Q: The target is the non-heme iron oxygenase ferredoxin subunit from Variovorax, or possibly one domain of it: MTVRLCQWSDVLEGIPLRVVGPRSRQLAVFRVGEEVYVTEAACTHGRAWLTEGGQQGHHVHCPLHGGVFDVRTGASVSPPCTVALRTYRARVEAGFVNLAAEPTETR

The starting binder is a nanobody, numbered sequentially along its chain: QVQLVESGGGLAKPGGSLRLSCVATGTISGIRIMGWYRQAPGKDRELVAEIIGESFTEYADSVKGRFTISRDDAKNAVYLQMSDLKSEDTAVYYCNIEIPDPSGPYGDGIDYWGQGTRVTVSS

Predicted starting complex, target first:
């Protein structure tokens, strides 16, 4: 199932966009050139929105403690953050940023 | 691989309390998101509470101030303390965890769900 997040034209280089995704979860959309990346907007280290902390290339900064994450993988680039961000597969289609289908659930 | 075992559901009176527990077992490299959802008869499953990362908690408006979510990383467990229960809290409660997908090239995650534990609040 594909989820439409936002218009591609609303995603500016270096200025992350916070959008509502599946399960009412807040997601962050990043643009690097013609590439799009989508992660959880909530910082994994503290109660802060990553979209308010700044973006430099593939790195997003948490505004609360200065932690840095790589938006391509969700990996923490520097201490003290050790829990990686969840990332979501996304693509630009027909001028919109869309998520790929959700991962298979296991019960 | 990963199994979730829920407990703590049951029958309560309005104003009462219940504590739900969910323990994950199996091969677990780390849990990024833990949460509780609920589904009342004839309704869609809805988020009740979740913890994203270490301490980012979110609650449904209907349970704020009454429910508290917590995690115990040593036990791979998530808990939901429910207080001041109301009849509208009657539902099957499901725990959900998200673990990084080791086979995914983009930091994808795998969601696991519990079997559900029934909570009934009746006068």
């Amino acid at each position: 199932m594909t989820v439409r997040l936002c218009q591609w034209s609303d995603v500016l280089e270096g200025i992350p966009l916070r959008v509502v995704g599946p399960r009412s979860r807040q997601l962050a959309v990043f643009r690097v050139g013609e590439e799009v990346y989508v992660t959880e907007a909530a910082c994994t280290h503290g109660r802060a929105w990553l979209t308010e902390g700044g973006q430099q290339g593939h790195h997003v900064h948490c505004p609360l403690h200065g932690g840095v994450f790589d938006v391509r993988t969700g990996a923490s680039v520097s201490p003290p953050c050790t829990v990686a961000l969840r990332t979501y597969r996304a693509r630009v289609e027909a001028g919109f940023v869309n998520l790929a289908a959700e991962p298979t659930e296991t019960r | 691989q990963v199994q979730l075992v829920e407990s703590g559901g049951g029958l309560a009176k309005p104003g009462g309390s219940l504590r739900l527990s969910c323990v994950a077992t199996g091969t677990i490299s780390g849990i990024r998101i833990m949460g509780w959802y609920r589904q009342a008869p004839g309704k869609d499953r809805e988020l009740v509470a979740e913890i994203i990362g270490e301490s980012f908690t979110e609650y449904a408006d209907s349970v704020k101030g009454r429910f508290t979510i917590s995690r115990d990383d040593a036990k791979n467990a998530v808990y939901l303390q429910m207080s001041d229960l109301k009849s509208e809290d009657t539902a099957v409660y499901y725990c959900n965890i998200e673990i990084p997908d080791p086979s995914g090239p983009y930091g994808d995650g795998i969601d696991y769900w519990g079997q559900g534990t029934r909570v009934t609040v009746s006068s």

Where does it sit?

A: Its modelled site spans the target's R23 to Q26, E40 to W49, V83 to R89 and E105 to R107, with R72 and T73 alongside. The surface is rich in arginine, and all three CDRs and some framework residues meet it. Both the structures and the verdicts on binding come from computation, not measurement.

Q: What does D108E in CDR3 do?

A: It is predicted to bind far worse. The binder's D108 lies against the target's R89 and forms a salt bridge with it. Glutamate keeps the charge and adds a methylene, yet this candidate has no reliable pose to show what goes wrong. The start remains the working design.

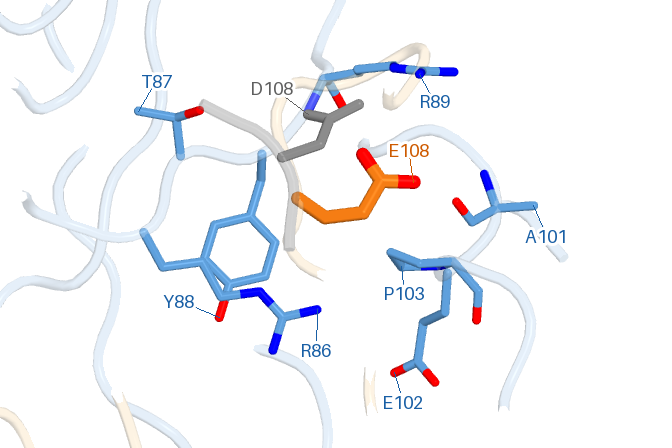
D108E is overlaid on the earlier pose near target T87 and R89, with the old side chain gray, the new one orange and target residues blue. These views use one predicted model apiece and draw its polar contacts as dashes; the text goes by what most predictions agree on, which may be fewer bonds.

Q: And S55G in CDR2 with Y112Q in CDR3?

A: Predicted affinity falls sharply. The binder's S55 only grazes target H45, G46 and R47, while its Y112 rests on target T106. A looser loop or the lost aromatic ring could matter, but the placement is uncertain and the changes cannot be separated. Neither is kept.

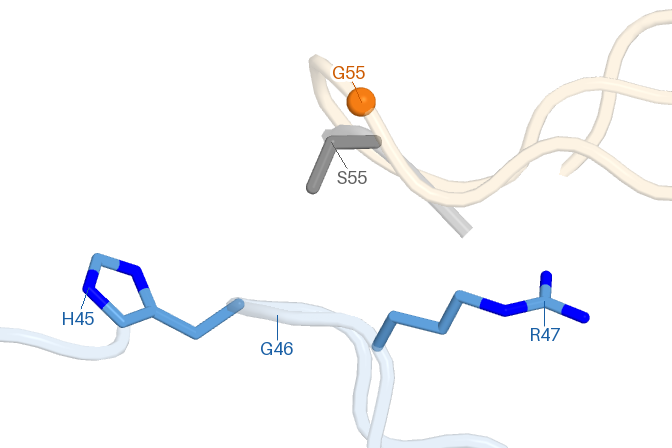
S55G is overlaid on the earlier pose beside target H45, G46 and R47.

Q: What about E54Y and T57Q, both in CDR2?

A: The predicted effect is negative, so both are dropped. The binder's E54 pairs backbones with target T44 and leans on H45, and the backbone of its T57 hydrogen-bonds to target R47. Larger side chains might disturb this loop, though no dependable pose emerges to confirm it.

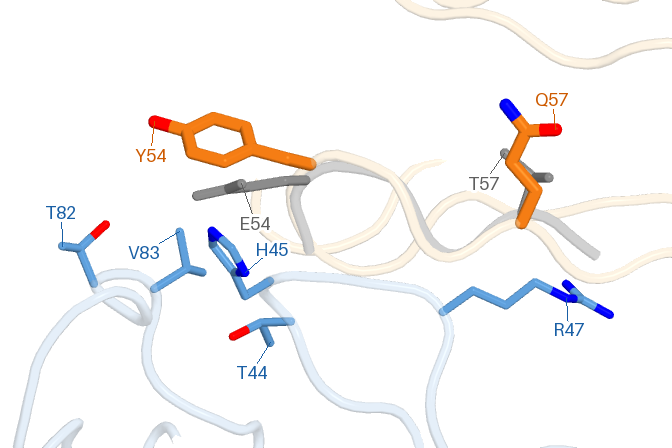
E54Y and T57Q are shown with target T44, H45 and R47.

Q: How does G107S in CDR3 fare?

A: The modelled interface deteriorates badly, and glycine stays. The binder's G107 hydrogen-bonds through its backbone to target T87. So close an approach may need glycine's small size or backbone freedom, an inference only, since the serine version cannot be placed with confidence.

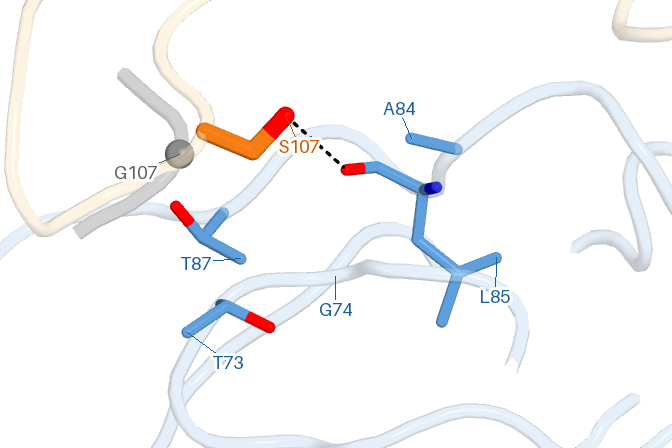
G107S is shown near target T73, L85 and T87.

Q: Suppose Y106R and D108E are made together in CDR3?

A: That candidate is predicted to bind better and becomes the working design. The binder's Y106 only brushed target T73, whereas R106 hydrogen-bonds through its backbone to target T87. E108 retains the salt bridge to target R89 and adds its own backbone bond to T87, although framework W113 stops resting on target R107.

The loop seems to settle more fully along T87. Since D108E alone was strongly unfavorable, glutamate apparently depends on its new neighbor, but Y106R is never assessed alone.

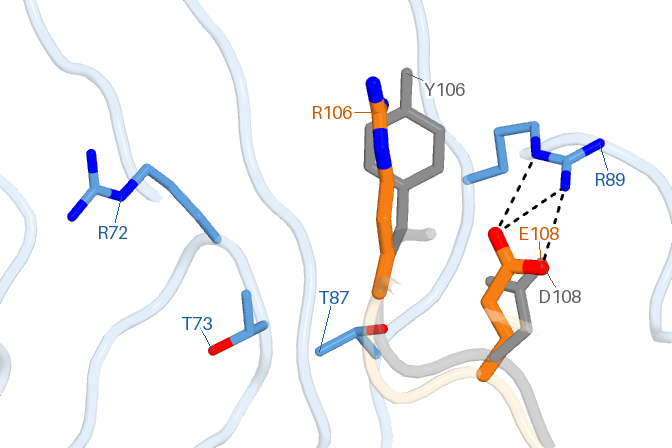
Y106R and D108E are shown with target R72, T73, T87 and R89.

Q: What happens with E54D and F56Y in CDR2?

A: Binding is predicted to be much weaker, and the pair is discarded. The binder's E54 lies along target T44 and H45, and its F56 nestles against target A42, R47, A48 and W49. A shorter acid or an added hydroxyl could upset that fit, but without a trustworthy pose neither can be singled out.

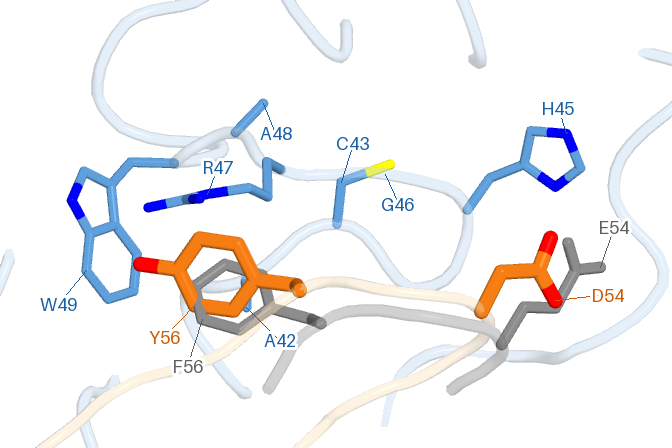
E54D and F56Y are shown with target A42, H45, R47, A48 and W49.

Q: And G109P in CDR3?

A: Predicted affinity drops steeply, with no convincing pose, so it is set aside. The binder's G109 makes only glancing contact with target R86 and P103. It directly follows the stretch bonded to target T87, so the loop may need a shape that glycine allows.

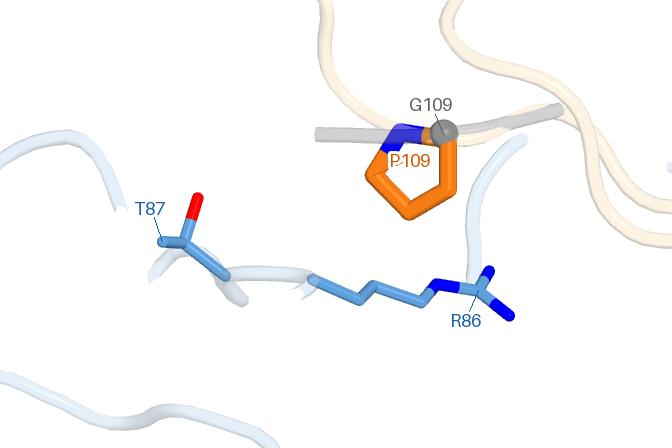
G109P is overlaid on the earlier pose near target R86 and T87.

Q: What does reversing a CDR3 charge with E108R do?

A: It is predicted to bind more weakly. The binder's E108 had a salt bridge to target R89 and a backbone bond to T87. Arginine loses both and puts positive charge beside R89, a likely source of repulsion. New hydrogen bonds from binder R32 to target A84 and binder G107 to target T73 apparently do not compensate. E108 stays.

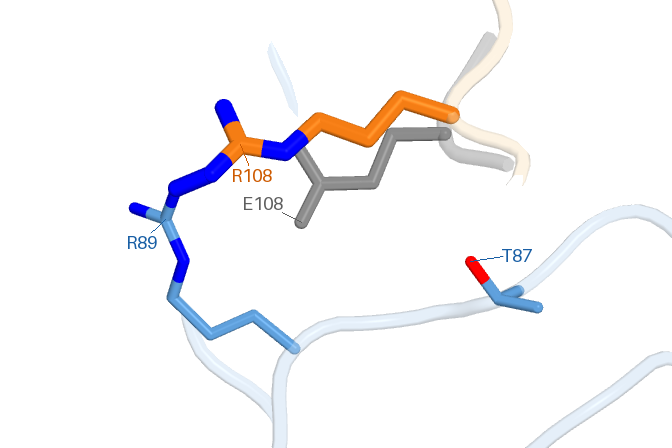
E108R is shown with target T87 and R89.

Q: How about E58R in CDR2 with Y112T in CDR3?

A: Predicted affinity is essentially unchanged. Binder position 58 trades its salt bridge with target R47 for a hydrogen bond to the backbone of target S24, close to the like charge of R25. The smaller T112 scarcely reaches target T106, while binder N96 gains a hydrogen bond to target R23. Gains and losses may cancel, and neither change is carried forward.

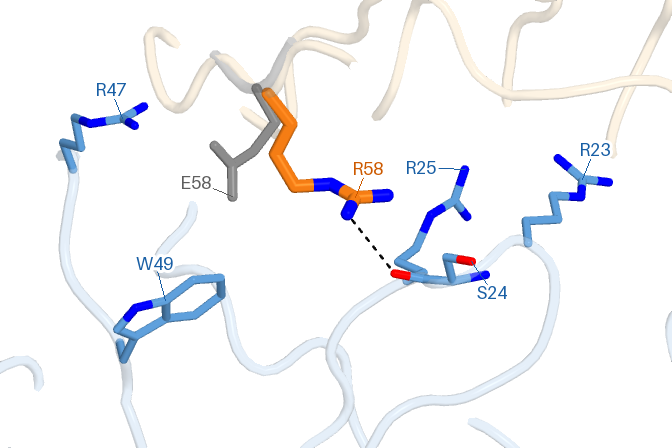
E58R is shown with target S24, R25 and R47.

Q: What of R32K in CDR1?

A: The predicted effect is strongly negative, and the change is dropped. The binder's R32 lies across target V83, L85 and R86 and hydrogen-bonds to the L85 backbone. Lysine keeps the charge but lacks the flat guanidinium group, which suggests charge alone is insufficient. Its own placement is unresolved.

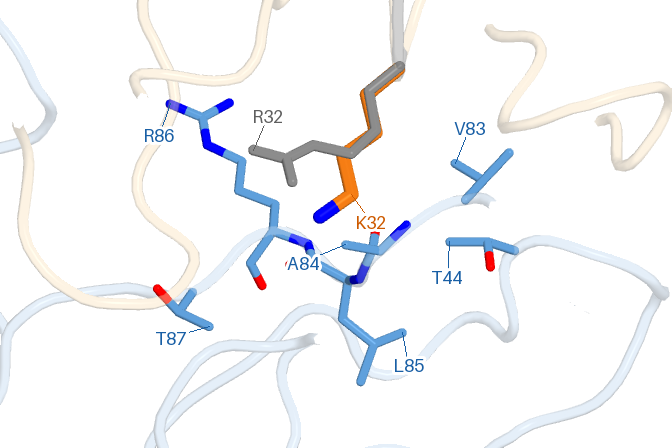
R32K is overlaid on the earlier pose near target V83, L85 and R86.

Q: And R32W at the same position?

A: This is predicted to bind far worse too, again without a credible pose. Tryptophan offers a flat surface but has different reach and hydrogen-bonding geometry. Arginine is retained, probably because it can both cover this target patch and reach the L85 backbone.

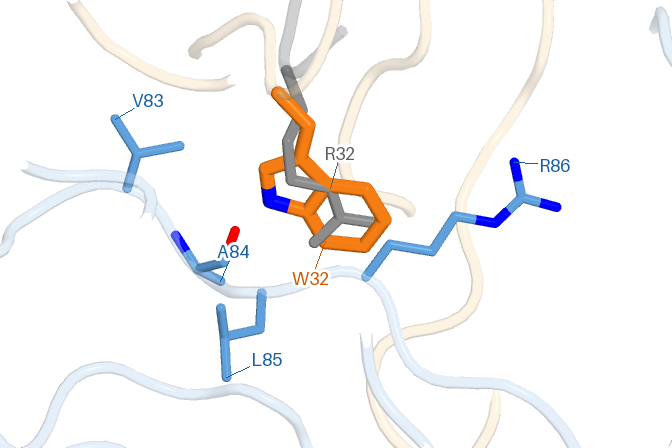
R32W is shown with target V83, A84, L85 and R86.

Q: What does G104S in CDR3 do?

A: Predicted affinity rises, and S104 joins the working design. Neither glycine nor serine here touches the target consistently. A hydrogen bond appears elsewhere, from binder E54 to target H45. Serine might restrain CDR3, but the contacts do not really explain the gain.

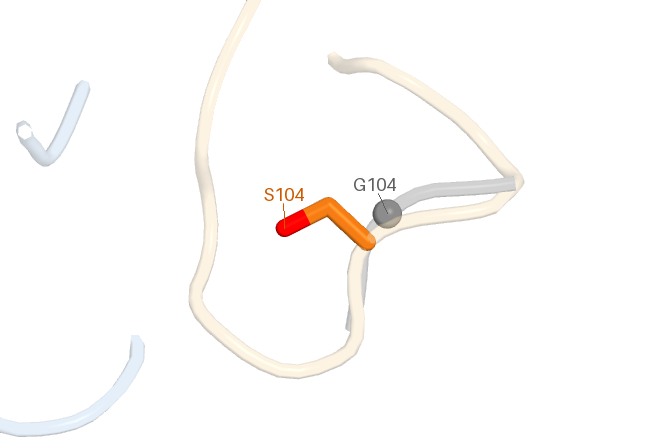
G104S is shown with no target residue close enough to draw.

Q: How does E50I in CDR2 turn out?

A: It is predicted to bind more tightly and is carried forward. The binder's E50 formed a salt bridge with target R25, and isoleucine packs against that arginine instead. Binder T57 gains a hydrogen bond to target R47, while the bond from E54 to H45 disappears. Arginine has a hydrocarbon stem, and covering it may be worth more here than a charge pair that requires shedding water.

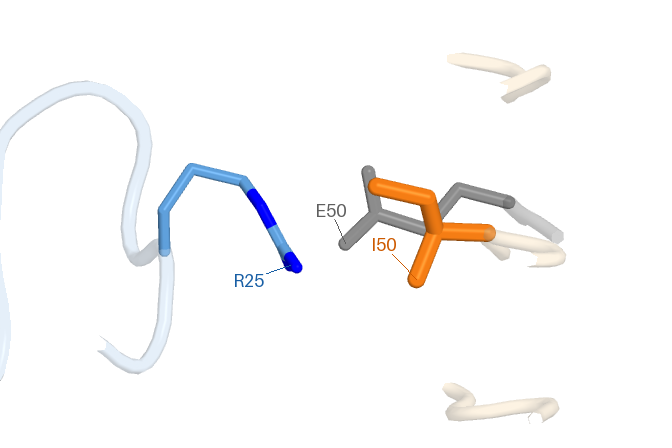
E50I is shown beside target R25.

Q: What about E98V with Y112F in CDR3?

A: The modelled interface deteriorates severely, and neither is adopted. The binder's E98 rests on target R86, and its Y112 on target T106. The changes remove an acid beside an arginine and a tyrosine hydroxyl. With no settled pose, the loss cannot be assigned to either.

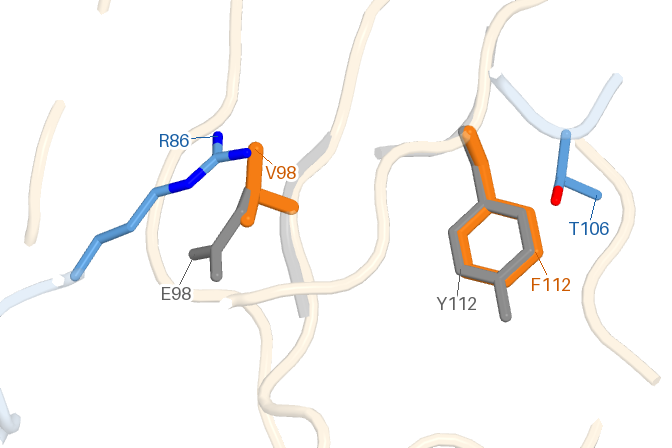
E98V and Y112F are overlaid on the earlier pose with target R86 and T106.

Q: And I99A in CDR3?

A: The predicted effect is neutral. Neither isoleucine nor alanine holds a lasting contact with the target, which fits a side chain contributing little to the interface. The working design keeps I99.

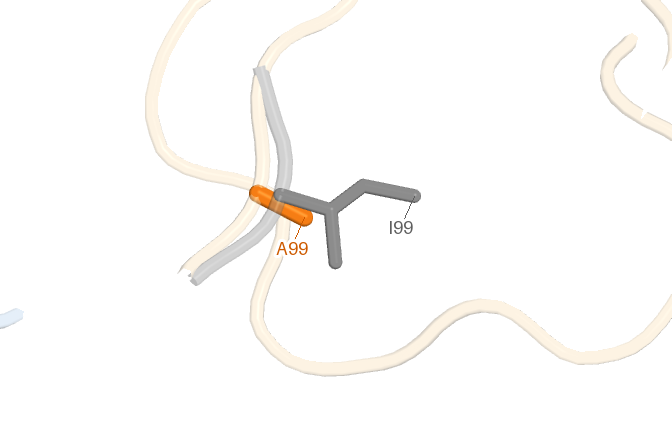
I99A is shown with no target residue near enough to draw.

Q: What comes of D111P in CDR3?

A: Predicted affinity falls a long way, so aspartate stays. The binder's D111 forms salt bridges with target R23 and R86. Proline removes that charge and constrains the backbone. Either could be responsible, and the candidate's pose is too uncertain to say.

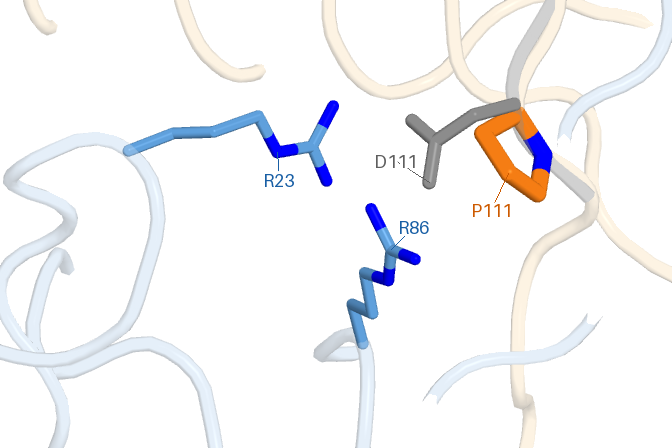
D111P is overlaid on the earlier pose with target R23 and R86.

Q: What does F56G do in CDR2?

A: It is predicted to bind much worse and is not kept. The binder's phenyl ring sat against target A42, R47, A48 and W49. With glycine the nanobody adopts a different pose, in which this position makes a backbone hydrogen bond to W49. The ring probably helps fix the binder's orientation.

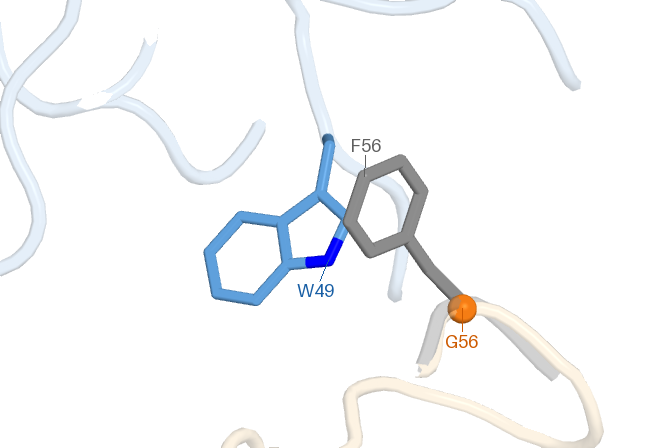
F56G is shown beside target W49, with the old binder overlaid on the new pose.

Q: And G109Q in CDR3?

A: The predicted effect is large and negative, so glycine remains. Glutamine presses on target R86, which glycine hardly reached, and binder E98 gains salt bridges to target R23 and R25. However, binder R32 loses its bond to target L85, and binder E108 its bond to T87. Together with the proline result, this suggests the loop needs a small, flexible residue here to stay seated.

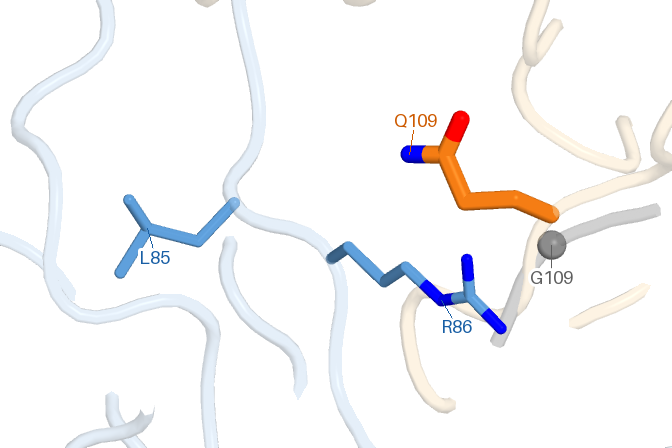
G109Q is shown with target L85 and R86.

Q: Which design comes out best overall?

A: The one carrying E50I, G104S, Y106R and D108E. It is predicted to bind far better than the start, though confidence in its modelled interface is only moderate. Its sequence is: QVQLVESGGGLAKPGGSLRLSCVATGTISGIRIMGWYRQAPGKDRELVAIIIGESFTEYADSVKGRFTISRDDAKNAVYLQMSDLKSEDTAVYYCNIEIPDPSSPRGEGIDYWGQGTRVTVSS

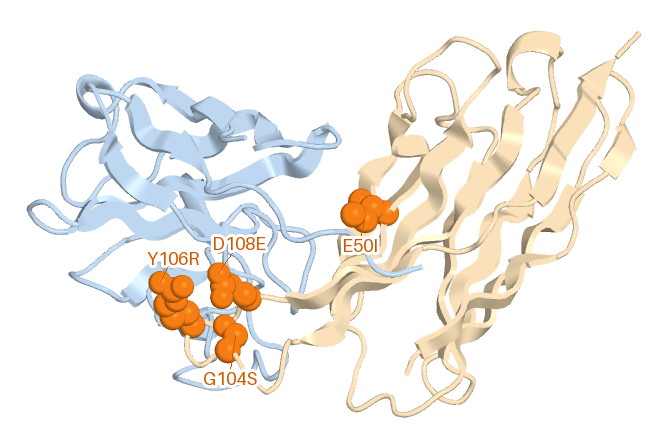
The final complex is shown with the target pale blue, the binder pale orange and the changed side chains as orange spheres.

Q: What does this target want from a binder?

A: The predictions favor a CDR3 backbone laid along target T87, using binder R106, G107 and E108, with glycine kept at 109. They favor arginine at binder position 32, reaching the target's L85 backbone, and phenylalanine at 56, against target A42 and R47 to W49. Framework Y37 and W113 also rest on target R23, though they were never varied.

Acids appear useful in particular places: binder E108 facing target R89, and D111 between target R23 and R86. Yet not every arginine needs an acid at each contact, since hydrophobic I50 is preferred against target R25, which binder E58 pairs with in the final model. Serine is favored at binder position 104 for unclear reasons, and 99 tolerates a smaller side chain.

The predictions argue against replacing the binder's glycines at 107 and 109, stripping the ring from 56, putting proline at 111 or placing a positive charge at 108. They also caution against assuming that similar residues are interchangeable: R32K is strongly disfavored, and D108E is favored only in company with Y106R.